# Substitutions in a nanobody against the toxin HicA

The target is the bacterial toxin HicA: MNGLLERARNNPQSFTFRELQQLAEKAGFRLRRIRGSHHVYSRKGVVEIINLQPKGRMAKPYQVRQVVGLIDKYGLLKEK

The starting nanobody, numbered sequentially rather than by an antibody scheme, is: QVQLVESGGGSVQAGGSLRLSCVASGDTSSIKSYGWFRQAPGKEREGVAALNVISRNTYYADSVKGRFTVSLDNAKNTVYLQMNSLKPEDTALYYCAARTRLYYLSLRPERYDYWGQGTQVTVSA

Here is the predicted structure of the unmutated complex.
């Protein structure tokens, strides 16, 4: 599982939108609403709200980097 | 340029409790997470608990979950490990460690930049 996070960190342009959603969900973010193509996520204990929007089937690299940044800032994923 | 000093170790009978303390000094504003580790004779050093300084999110080894609690008094630069329901298998030298990079929580010792010298915990049957 840390392999997905490490790929997001090192190669954000390779992410599909579904993979980005999976990463956010694994980090405890939950989908709160969809407004058009915007998928709005939040997580208890994280003040930032994530607004994810696909580019075709792909994720936007800057949004991948945003999710990775929050995971790191708040320690949202764990390594055995 | 971070120093960590553990205290609070000792001997206790099984079922007892101990509270370990770790005082950080030096460039403490650089610390992003703390970890507690332990090493018993003949065993590899293993992660016990980790804590993110910003969120206070925690991560525990399965062997201690529900019995141990890590906490932080950031004003005193002191991280604690409350150890309840102690078992003989918890006997080990316990280390405090600090990490200065923002990164996901880890119980892997190679992820930590600074280490204390350890405090002995001995749990008799």
């Amino acid at each position: 599982m840390n392999g997905l996070l490490e790929r997001a960190r090192n190669n954000p342009q390779s992410f599909t939108f579904r993979e980005l959603q999976q990463l956010a969900e694994k980090a405890g973010f939950r989908l709160r609403r969809i407004r058009g193509s915007h998928h709005v996520y939040s997580r208890k204990g994280v003040v930032e709200i994530i607004n994810l929007q696909p580019k075709g089937r792909m994720a936007k690299p800057y949004q991948v980097r945003q999710v990775v940044g929050l995971i790191d800032k708040y320690g949202l994923l764990k390594e055995k | 340029q971070v120093q960590l000093v553990e205290s609070g170790g000792g001997s206790v009978q099984a079922g007892g409790s101990l509270r370990l303390s770790c005082v950080a000094s030096g460039d403490t504003s650089s610390i992003k997470s703390y970890g507690w580790f332990r090493q018993a004779p003949g065993k590899e050093r293993e992660g016990v608990a980790a804590l993110n300084v910003i969120s206070r999110n925690t991560y525990y080894a399965d062997s201690v979950k529900g019995r141990f609690t890590v906490s932080l008094d950031n004003a005193k630069n002191t991280v604690y490990l409350q150890m309840n329901s102690l078992k003989p298998e918890d006997t080990a030298l316990y280390y405090c460690a600090a990490r200065t990079r923002l990164y996901y929580l880890s119980l892997r010792p190679e992820r930590y930049d600074y280490w204390g010298q350890g405090t002995q915990v001995t749990v008799s049957a």

All structures and effects on binding described here come from computational prediction, not from experiments.

## Design 1: L102Y

L102, in the binder's CDR3 loop, rests against D72 and K73 on a target helix. Replacing it with tyrosine is expected to weaken binding greatly.

The variant cannot be placed reliably on the target, so its contacts are unknown. The larger ring may be hard to accommodate in the loop as it stands. The starting nanobody remains the current lead.

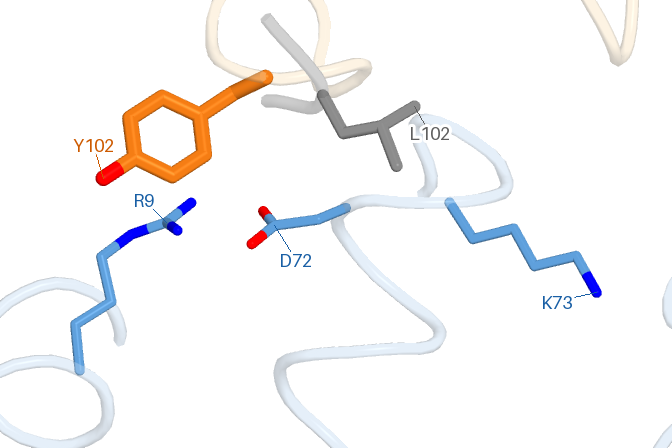
L102Y beside target R9, D72 and K73, with the old side chain in gray, the new one in orange and target residues in blue. These views use one predicted model apiece and draw its polar contacts as dashes; a bond that most other predictions lack is treated as absent in the text.

## Design 2: Y59S

In the binder's CDR2, Y59 lies against target K78 and E79. The Y59S variant shows reduced predicted binding.

No dependable model of the complex emerges. Serine keeps a hydroxyl but is probably too short to cover the surface that the ring does. Y59 stays.

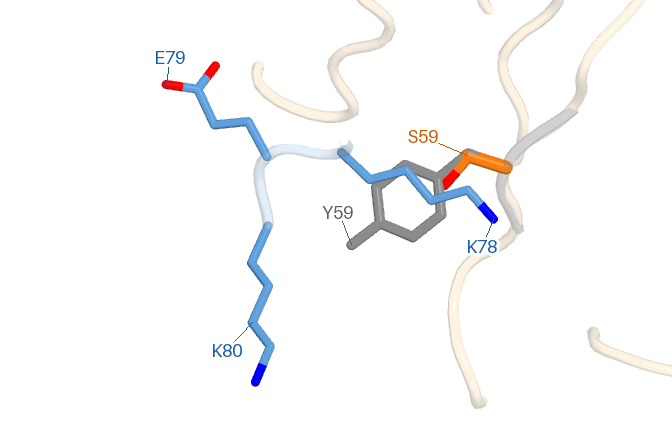
Y59S superimposed on the current lead's pose, near target K78, E79 and K80.

## Design 3: L107A

L107 in CDR3 forms a backbone-to-backbone hydrogen bond with target E79. In the L107A variant, the binder's predicted hold on the target is weaker.

Its new contacts are uncertain, and the old one does not explain the loss, since alanine offers the same backbone groups. Leucine may help shape the loop, and it is retained.

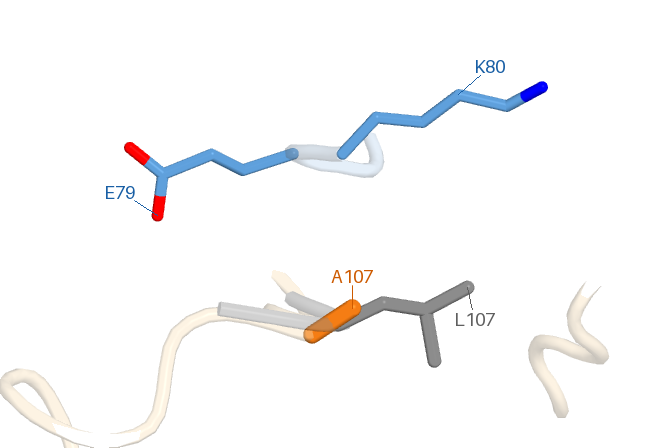
L107A with target E79 and K80.

## Design 4: R108S

The binder's R108, in CDR3, lies against target E79, forms a salt bridge with it and hydrogen-bonds to the backbone of K80. Compared with the current lead, R108S is predicted to bind far more weakly.

The model cannot settle on a bound arrangement. A short, neutral serine presumably lacks both the reach and the charge to engage the acidic E79, and the substitution is dropped.

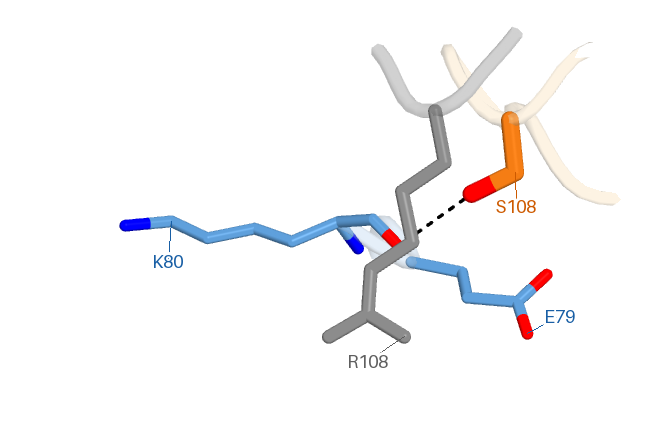
R108S with target E79 and K80.

## Design 5: T58N

T58 in CDR2 hydrogen-bonds through its backbone to target K78. The takeaway for T58N is that predicted binding holds steady.

N58 makes the same bond. A contact made by the main chain can survive a change of side chain, which likely explains the tolerance. With nothing gained, the current lead keeps T58.

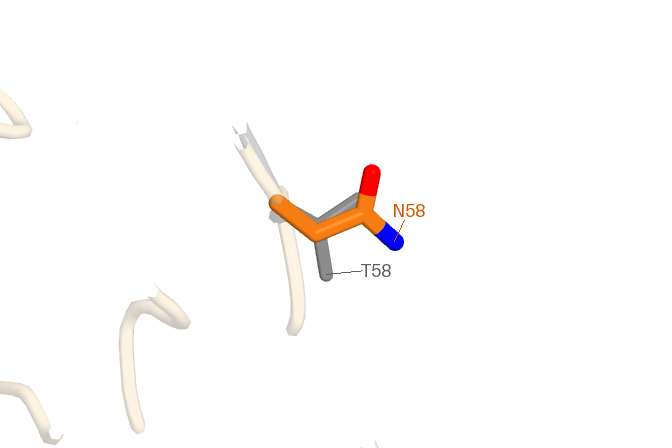
T58N, with no target residue near enough to be drawn.

## Design 6: N57I

N57 in CDR2 makes a hydrogen bond to the backbone of target Y74. Its replacement by the nonpolar isoleucine is worth a look, because it improves modelled binding.

I57 gives up that bond and only brushes target R43, Y74, G75 and L76. Such light contacts do not clearly explain the gain, although isoleucine may be easier than an amide to withdraw from water here. N57I is carried forward in the current lead.

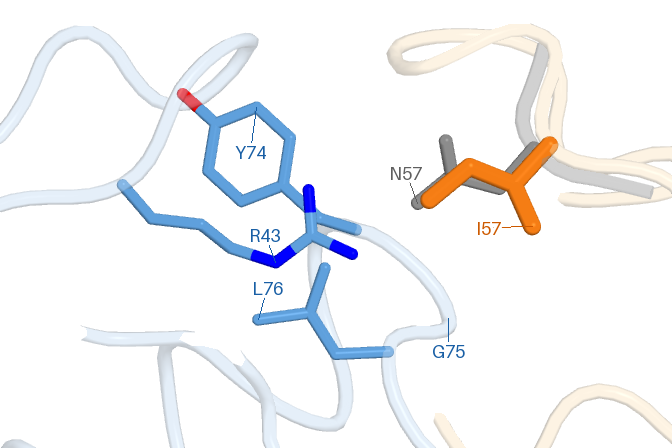
N57I among target R43, Y74, G75 and L76.

## Design 7: L102Y

With I57 in place, the binder's L102 still sits against target D72 and K73. On this background, L102Y is expected to weaken binding sharply.

Again there is no trustworthy placement. The change in CDR2 apparently does nothing to help CDR3 accept the ring, and the current lead is unchanged.

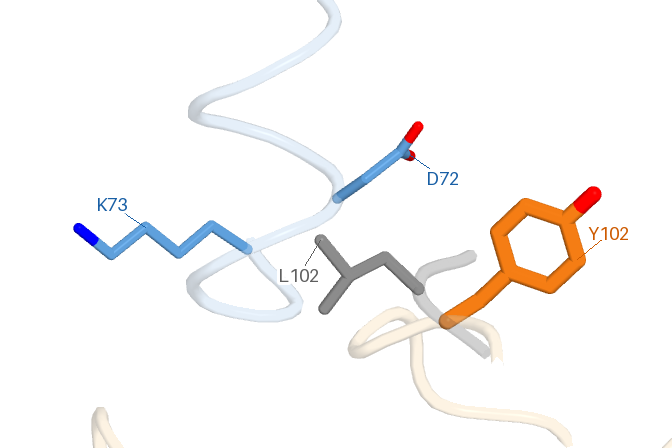
L102Y overlaid on the current lead's pose, beside target D72 and K73.

## Design 8: I54Y

I54 in CDR2 nestles against target K73 and Y74 at the end of a helix. The I54Y variant shows greatly reduced binding in the prediction.

Where the tyrosine would sit is unresolved. A compact, branched side chain may fit against these residues in a way that a long aromatic one cannot. I54 is kept.

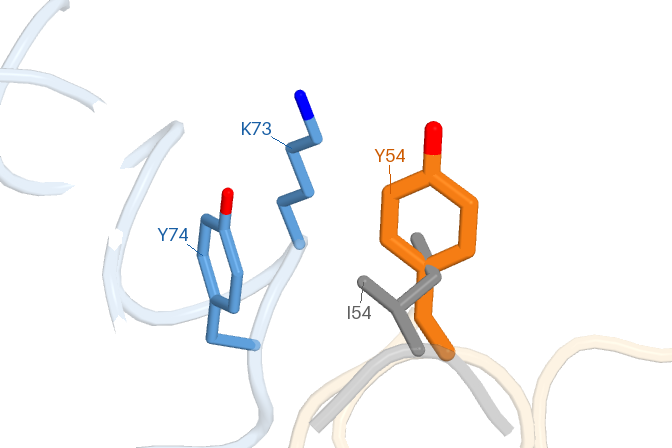
I54Y with target K73 and Y74.

## Design 9: Y59D

In the current lead, Y59 contacts target K78 and E79 and also hydrogen-bonds to the E79 backbone. In the Y59D variant, the binder's computed hold is far weaker.

The complex is too uncertain to yield contacts. Like serine, aspartate removes the ring, and it also brings a negative charge near E79, which could add repulsion to the lost packing. Y59 stays again.

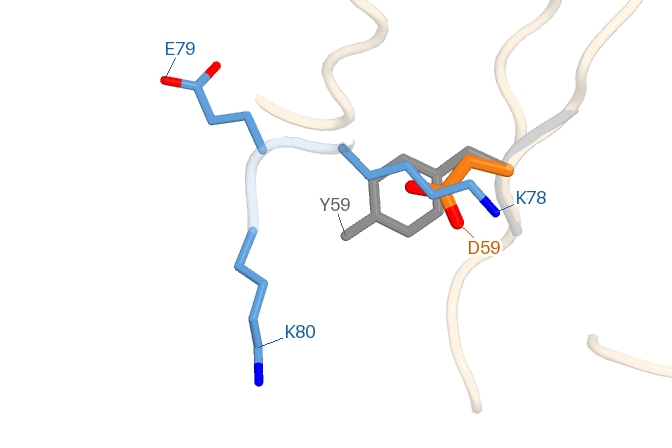
Y59D superimposed on the current lead's pose, near target K78, E79 and K80.

## Design 10: Y104H

Y104 in CDR3 touches target N2, L5 and E79 and hydrogen-bonds to E6. Set against the current lead, Y104H is predicted to bind about equally well.

H104 lies against target L5, L77, K78 and E79, hydrogen-bonds to R9 and uses its backbone to bond with D72. Elsewhere, the binder's N52 gains contact with target G75. The new interactions seem to offset those lost, and the substitution is not adopted.

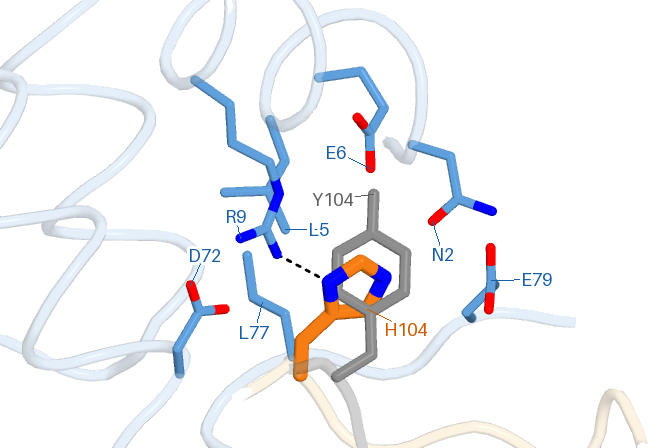
Y104H among target N2, L5, E6, R9, D72, L77 and E79.

## Design 11: R111Y

Like R108, the CDR3 residue R111 forms a salt bridge with target E79. For R111Y, the takeaway is that predicted binding deteriorates severely.

The variant finds no well-defined position on the target. Tyrosine is large but neutral, so the missing charge pair is a likely cause. The current lead keeps R111.

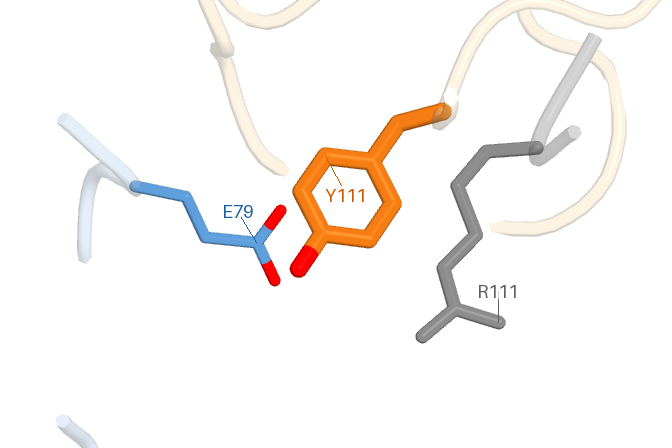
R111Y with target E79.

## Design 12: Y103D

Y103 in CDR3 hydrogen-bonds to target E6 and leans on R9, both in a helix. Y103D deserves attention because it is predicted to impair binding heavily.

No reliable contacts can be read for the aspartate. Although it might in principle pair with R9, the acidic target residues E6, D72 and E79 are also nearby and may repel it. The substitution is set aside.

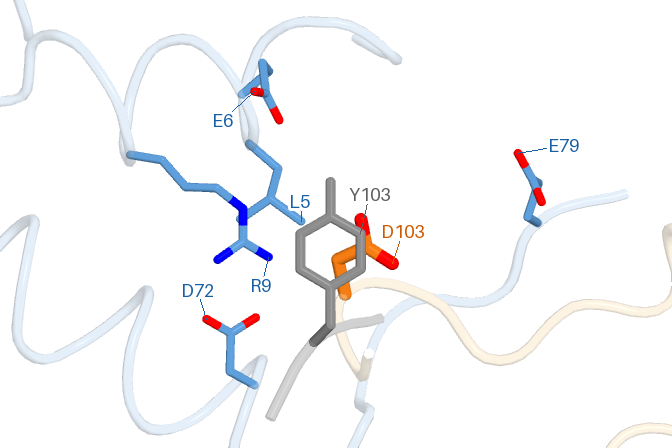
Y103D among target L5, E6, R9, D72 and E79.

## Design 13: Y103G

Here the same Y103, with its contacts to target E6 and R9, loses its side chain altogether. Y103G is expected to improve binding.

G103 only grazes target I71, D72 and G75, but other binder residues gain contacts. N52 hydrogen-bonds to the backbone of target Y74, Y59 reaches target K80, and Y104 meets target L77. Glycine's small size and flexibility may let the binder settle more closely, without the charge that aspartate introduces. Y103G joins N57I in the current lead.

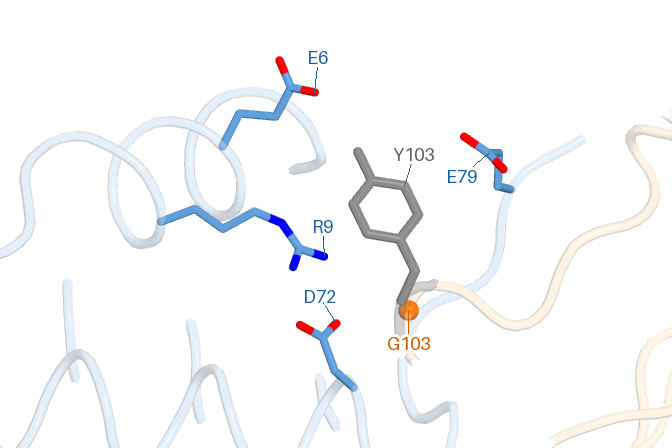
Y103G with target E6, R9, D72 and E79.

## Design 14: L105T

L105 in CDR3 presses against target G75 and K78, while its backbone hydrogen-bonds with those of L77 and E79. The L105T variant shows much lower predicted binding.

T105 preserves the backbone pairing and adds a hydrogen bond to the G75 backbone, but the leucine's packing is gone. The new polar contact appears to be a poor exchange for nonpolar bulk against this target loop. L105 is retained.

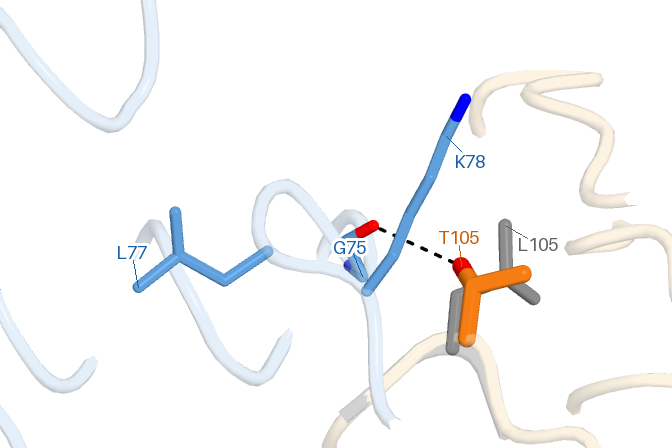
L105T with target G75, L77 and K78.

## Design 15: N52L

N52 in CDR2 hydrogen-bonds to the backbone of target K73 and Y74 and also rests on Y74. With leucine in its place, the binder's modelled hold is far weaker.

The bound geometry is left in doubt. Leucine is close to asparagine in size, but its side chain cannot form hydrogen bonds, so it probably leaves the target's backbone groups without a partner. N52 stays.

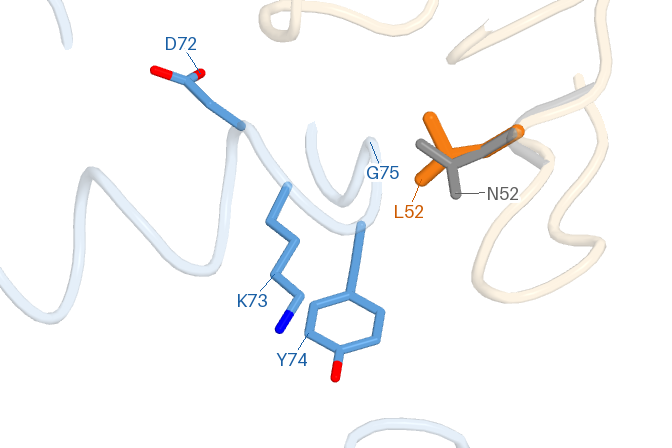
N52L overlaid on the current lead's pose, near target D72, K73, Y74 and G75.

## Design 16: L102Y

The binder's L102, now next to G103, still contacts target D72 and K73. Relative to the current lead, L102Y is predicted to bind more strongly.

Y102 lies against the same residues, perhaps covering them more broadly with its ring. This variant differs from design 7 only by Y103G, so the reversal traces to that neighbor. Glycine plausibly supplies room or flexibility that adjacent tyrosines lack, which illustrates why a substitution can merit retesting once its surroundings change. The current lead becomes N57I/L102Y/Y103G.

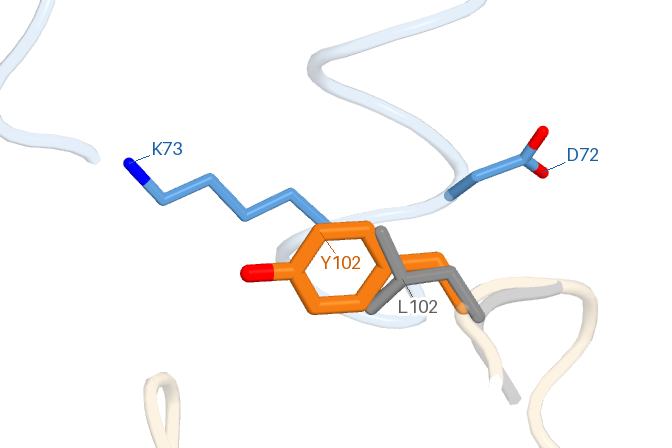
L102Y with target D72 and K73.

## Design 17: R111V

The binder's R111 retains its salt bridge to target E79, and this design puts a small, nonpolar valine there. The upshot of R111V is that computed binding deteriorates.

V111 hardly reaches E79. The binder's S106 also loses its packing against E79, and R108 loses its hydrogen bond to the target K80 backbone. Together with R111Y, this suggests that arginine both supplies charge and steadies neighboring contacts. R111 is kept.

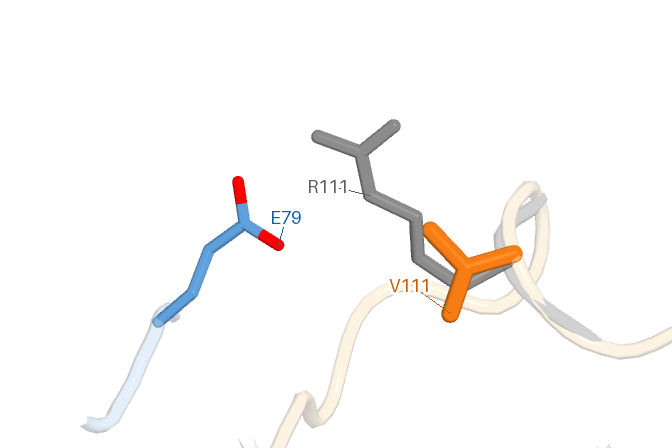
R111V with target E79.

## Design 18: N52M

A flexible methionine replaces the binder's N52, which bonds to the backbone of target K73 and Y74. N52M merits a look because it impairs predicted binding.

M52 fits against Y74 and G75, but the hydrogen bonds disappear. As with leucine, nonpolar contact seems unable to stand in for the amide. The current lead is unchanged.

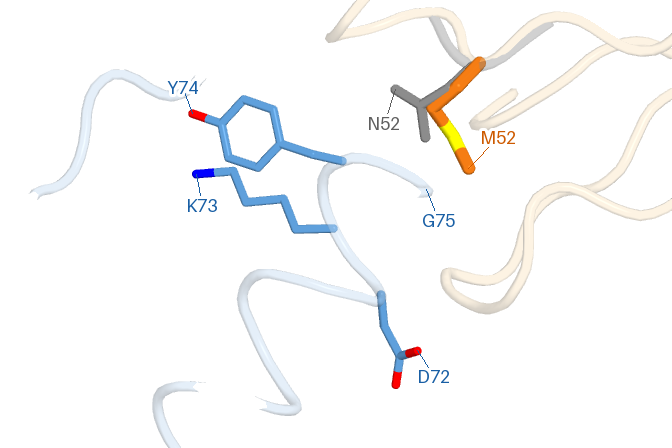
N52M with target D72, K73, Y74 and G75.

## Design 19: Y104S

The binder's Y104 now spans target N2, L5, E6, L77, K78 and E79, with a hydrogen bond to E6. Y104S is expected to leave binding roughly as it is.

S104 makes only glancing contact with target L5, R9, D72, L77, K78 and E79. The binder's N52 also loses its bond to the target Y74 backbone, and L105 its packing against target K78. The contacts do not explain why these losses cost so little, but the histidine and serine variants both suggest that this tyrosine is dispensable. With no gain, Y104 stays.

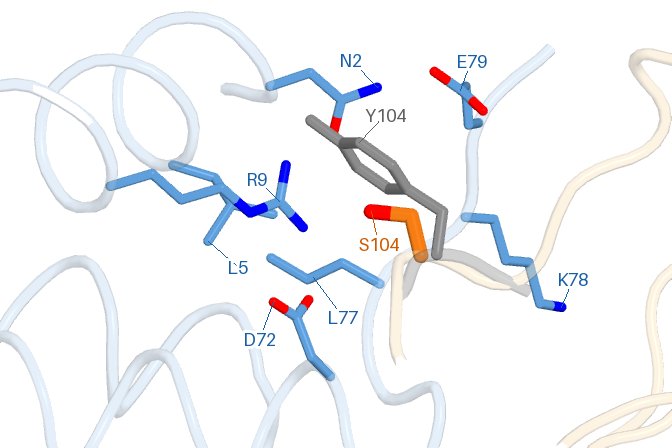
Y104S among target N2, L5, R9, D72, L77, K78 and E79.

## The N57I/L102Y/Y103G nanobody

The best design overall is design 16, which is predicted to bind far better than the starting nanobody and has a confidently modelled interface.

Its sequence is: QVQLVESGGGSVQAGGSLRLSCVASGDTSSIKSYGWFRQAPGKEREGVAALNVISRITYYADSVKGRFTVSLDNAKNTVYLQMNSLKPEDTALYYCAARTRYGYLSLRPERYDYWGQGTQVTVSA

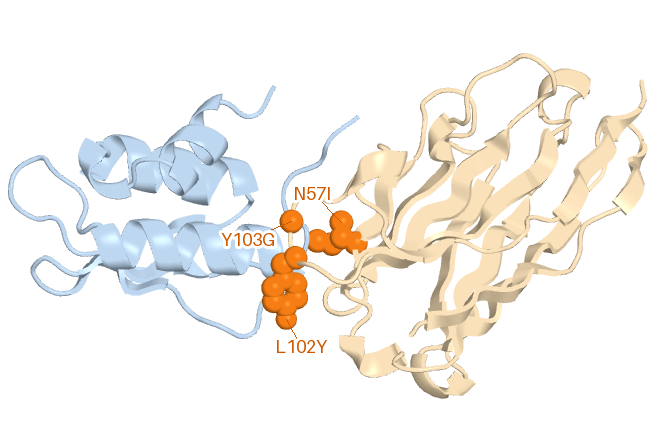
The whole final complex, with the target in pale blue, the binder in pale orange and the N57I/L102Y/Y103G substitutions as orange spheres.

## What HicA wants from a binder

The predictions favor a binder that grips the target from D72 to K80, especially at E79. In CDR3, L105 and L107 pair with the target backbone, S106 hydrogen-bonds to E79, and R108 and R111 form salt bridges with it. Both arginines are preferred to the neutral replacements tried, and both leucines to smaller residues.

In CDR2, the models favor a hydrogen-bonding amide at 52 and a compact hydrophobic residue at 54, both facing target K73 and Y74, and an aromatic ring at 59 along target K78 to K80. Isoleucine is preferred to asparagine at 57. The binder's S55 also bonds to the target Y74 backbone, though no substitution tests it.

Against target D72 and K73, tyrosine is favored at binder position 102 when paired with glycine at 103, whose backbone bonds to that of D72 in the final model. Positions 58 and 104 tolerate the changes tried. The predictions argue against aspartate at 59 or 103, nonpolar residues at 52, a bulky ring at 54, and tyrosines at both 102 and 103.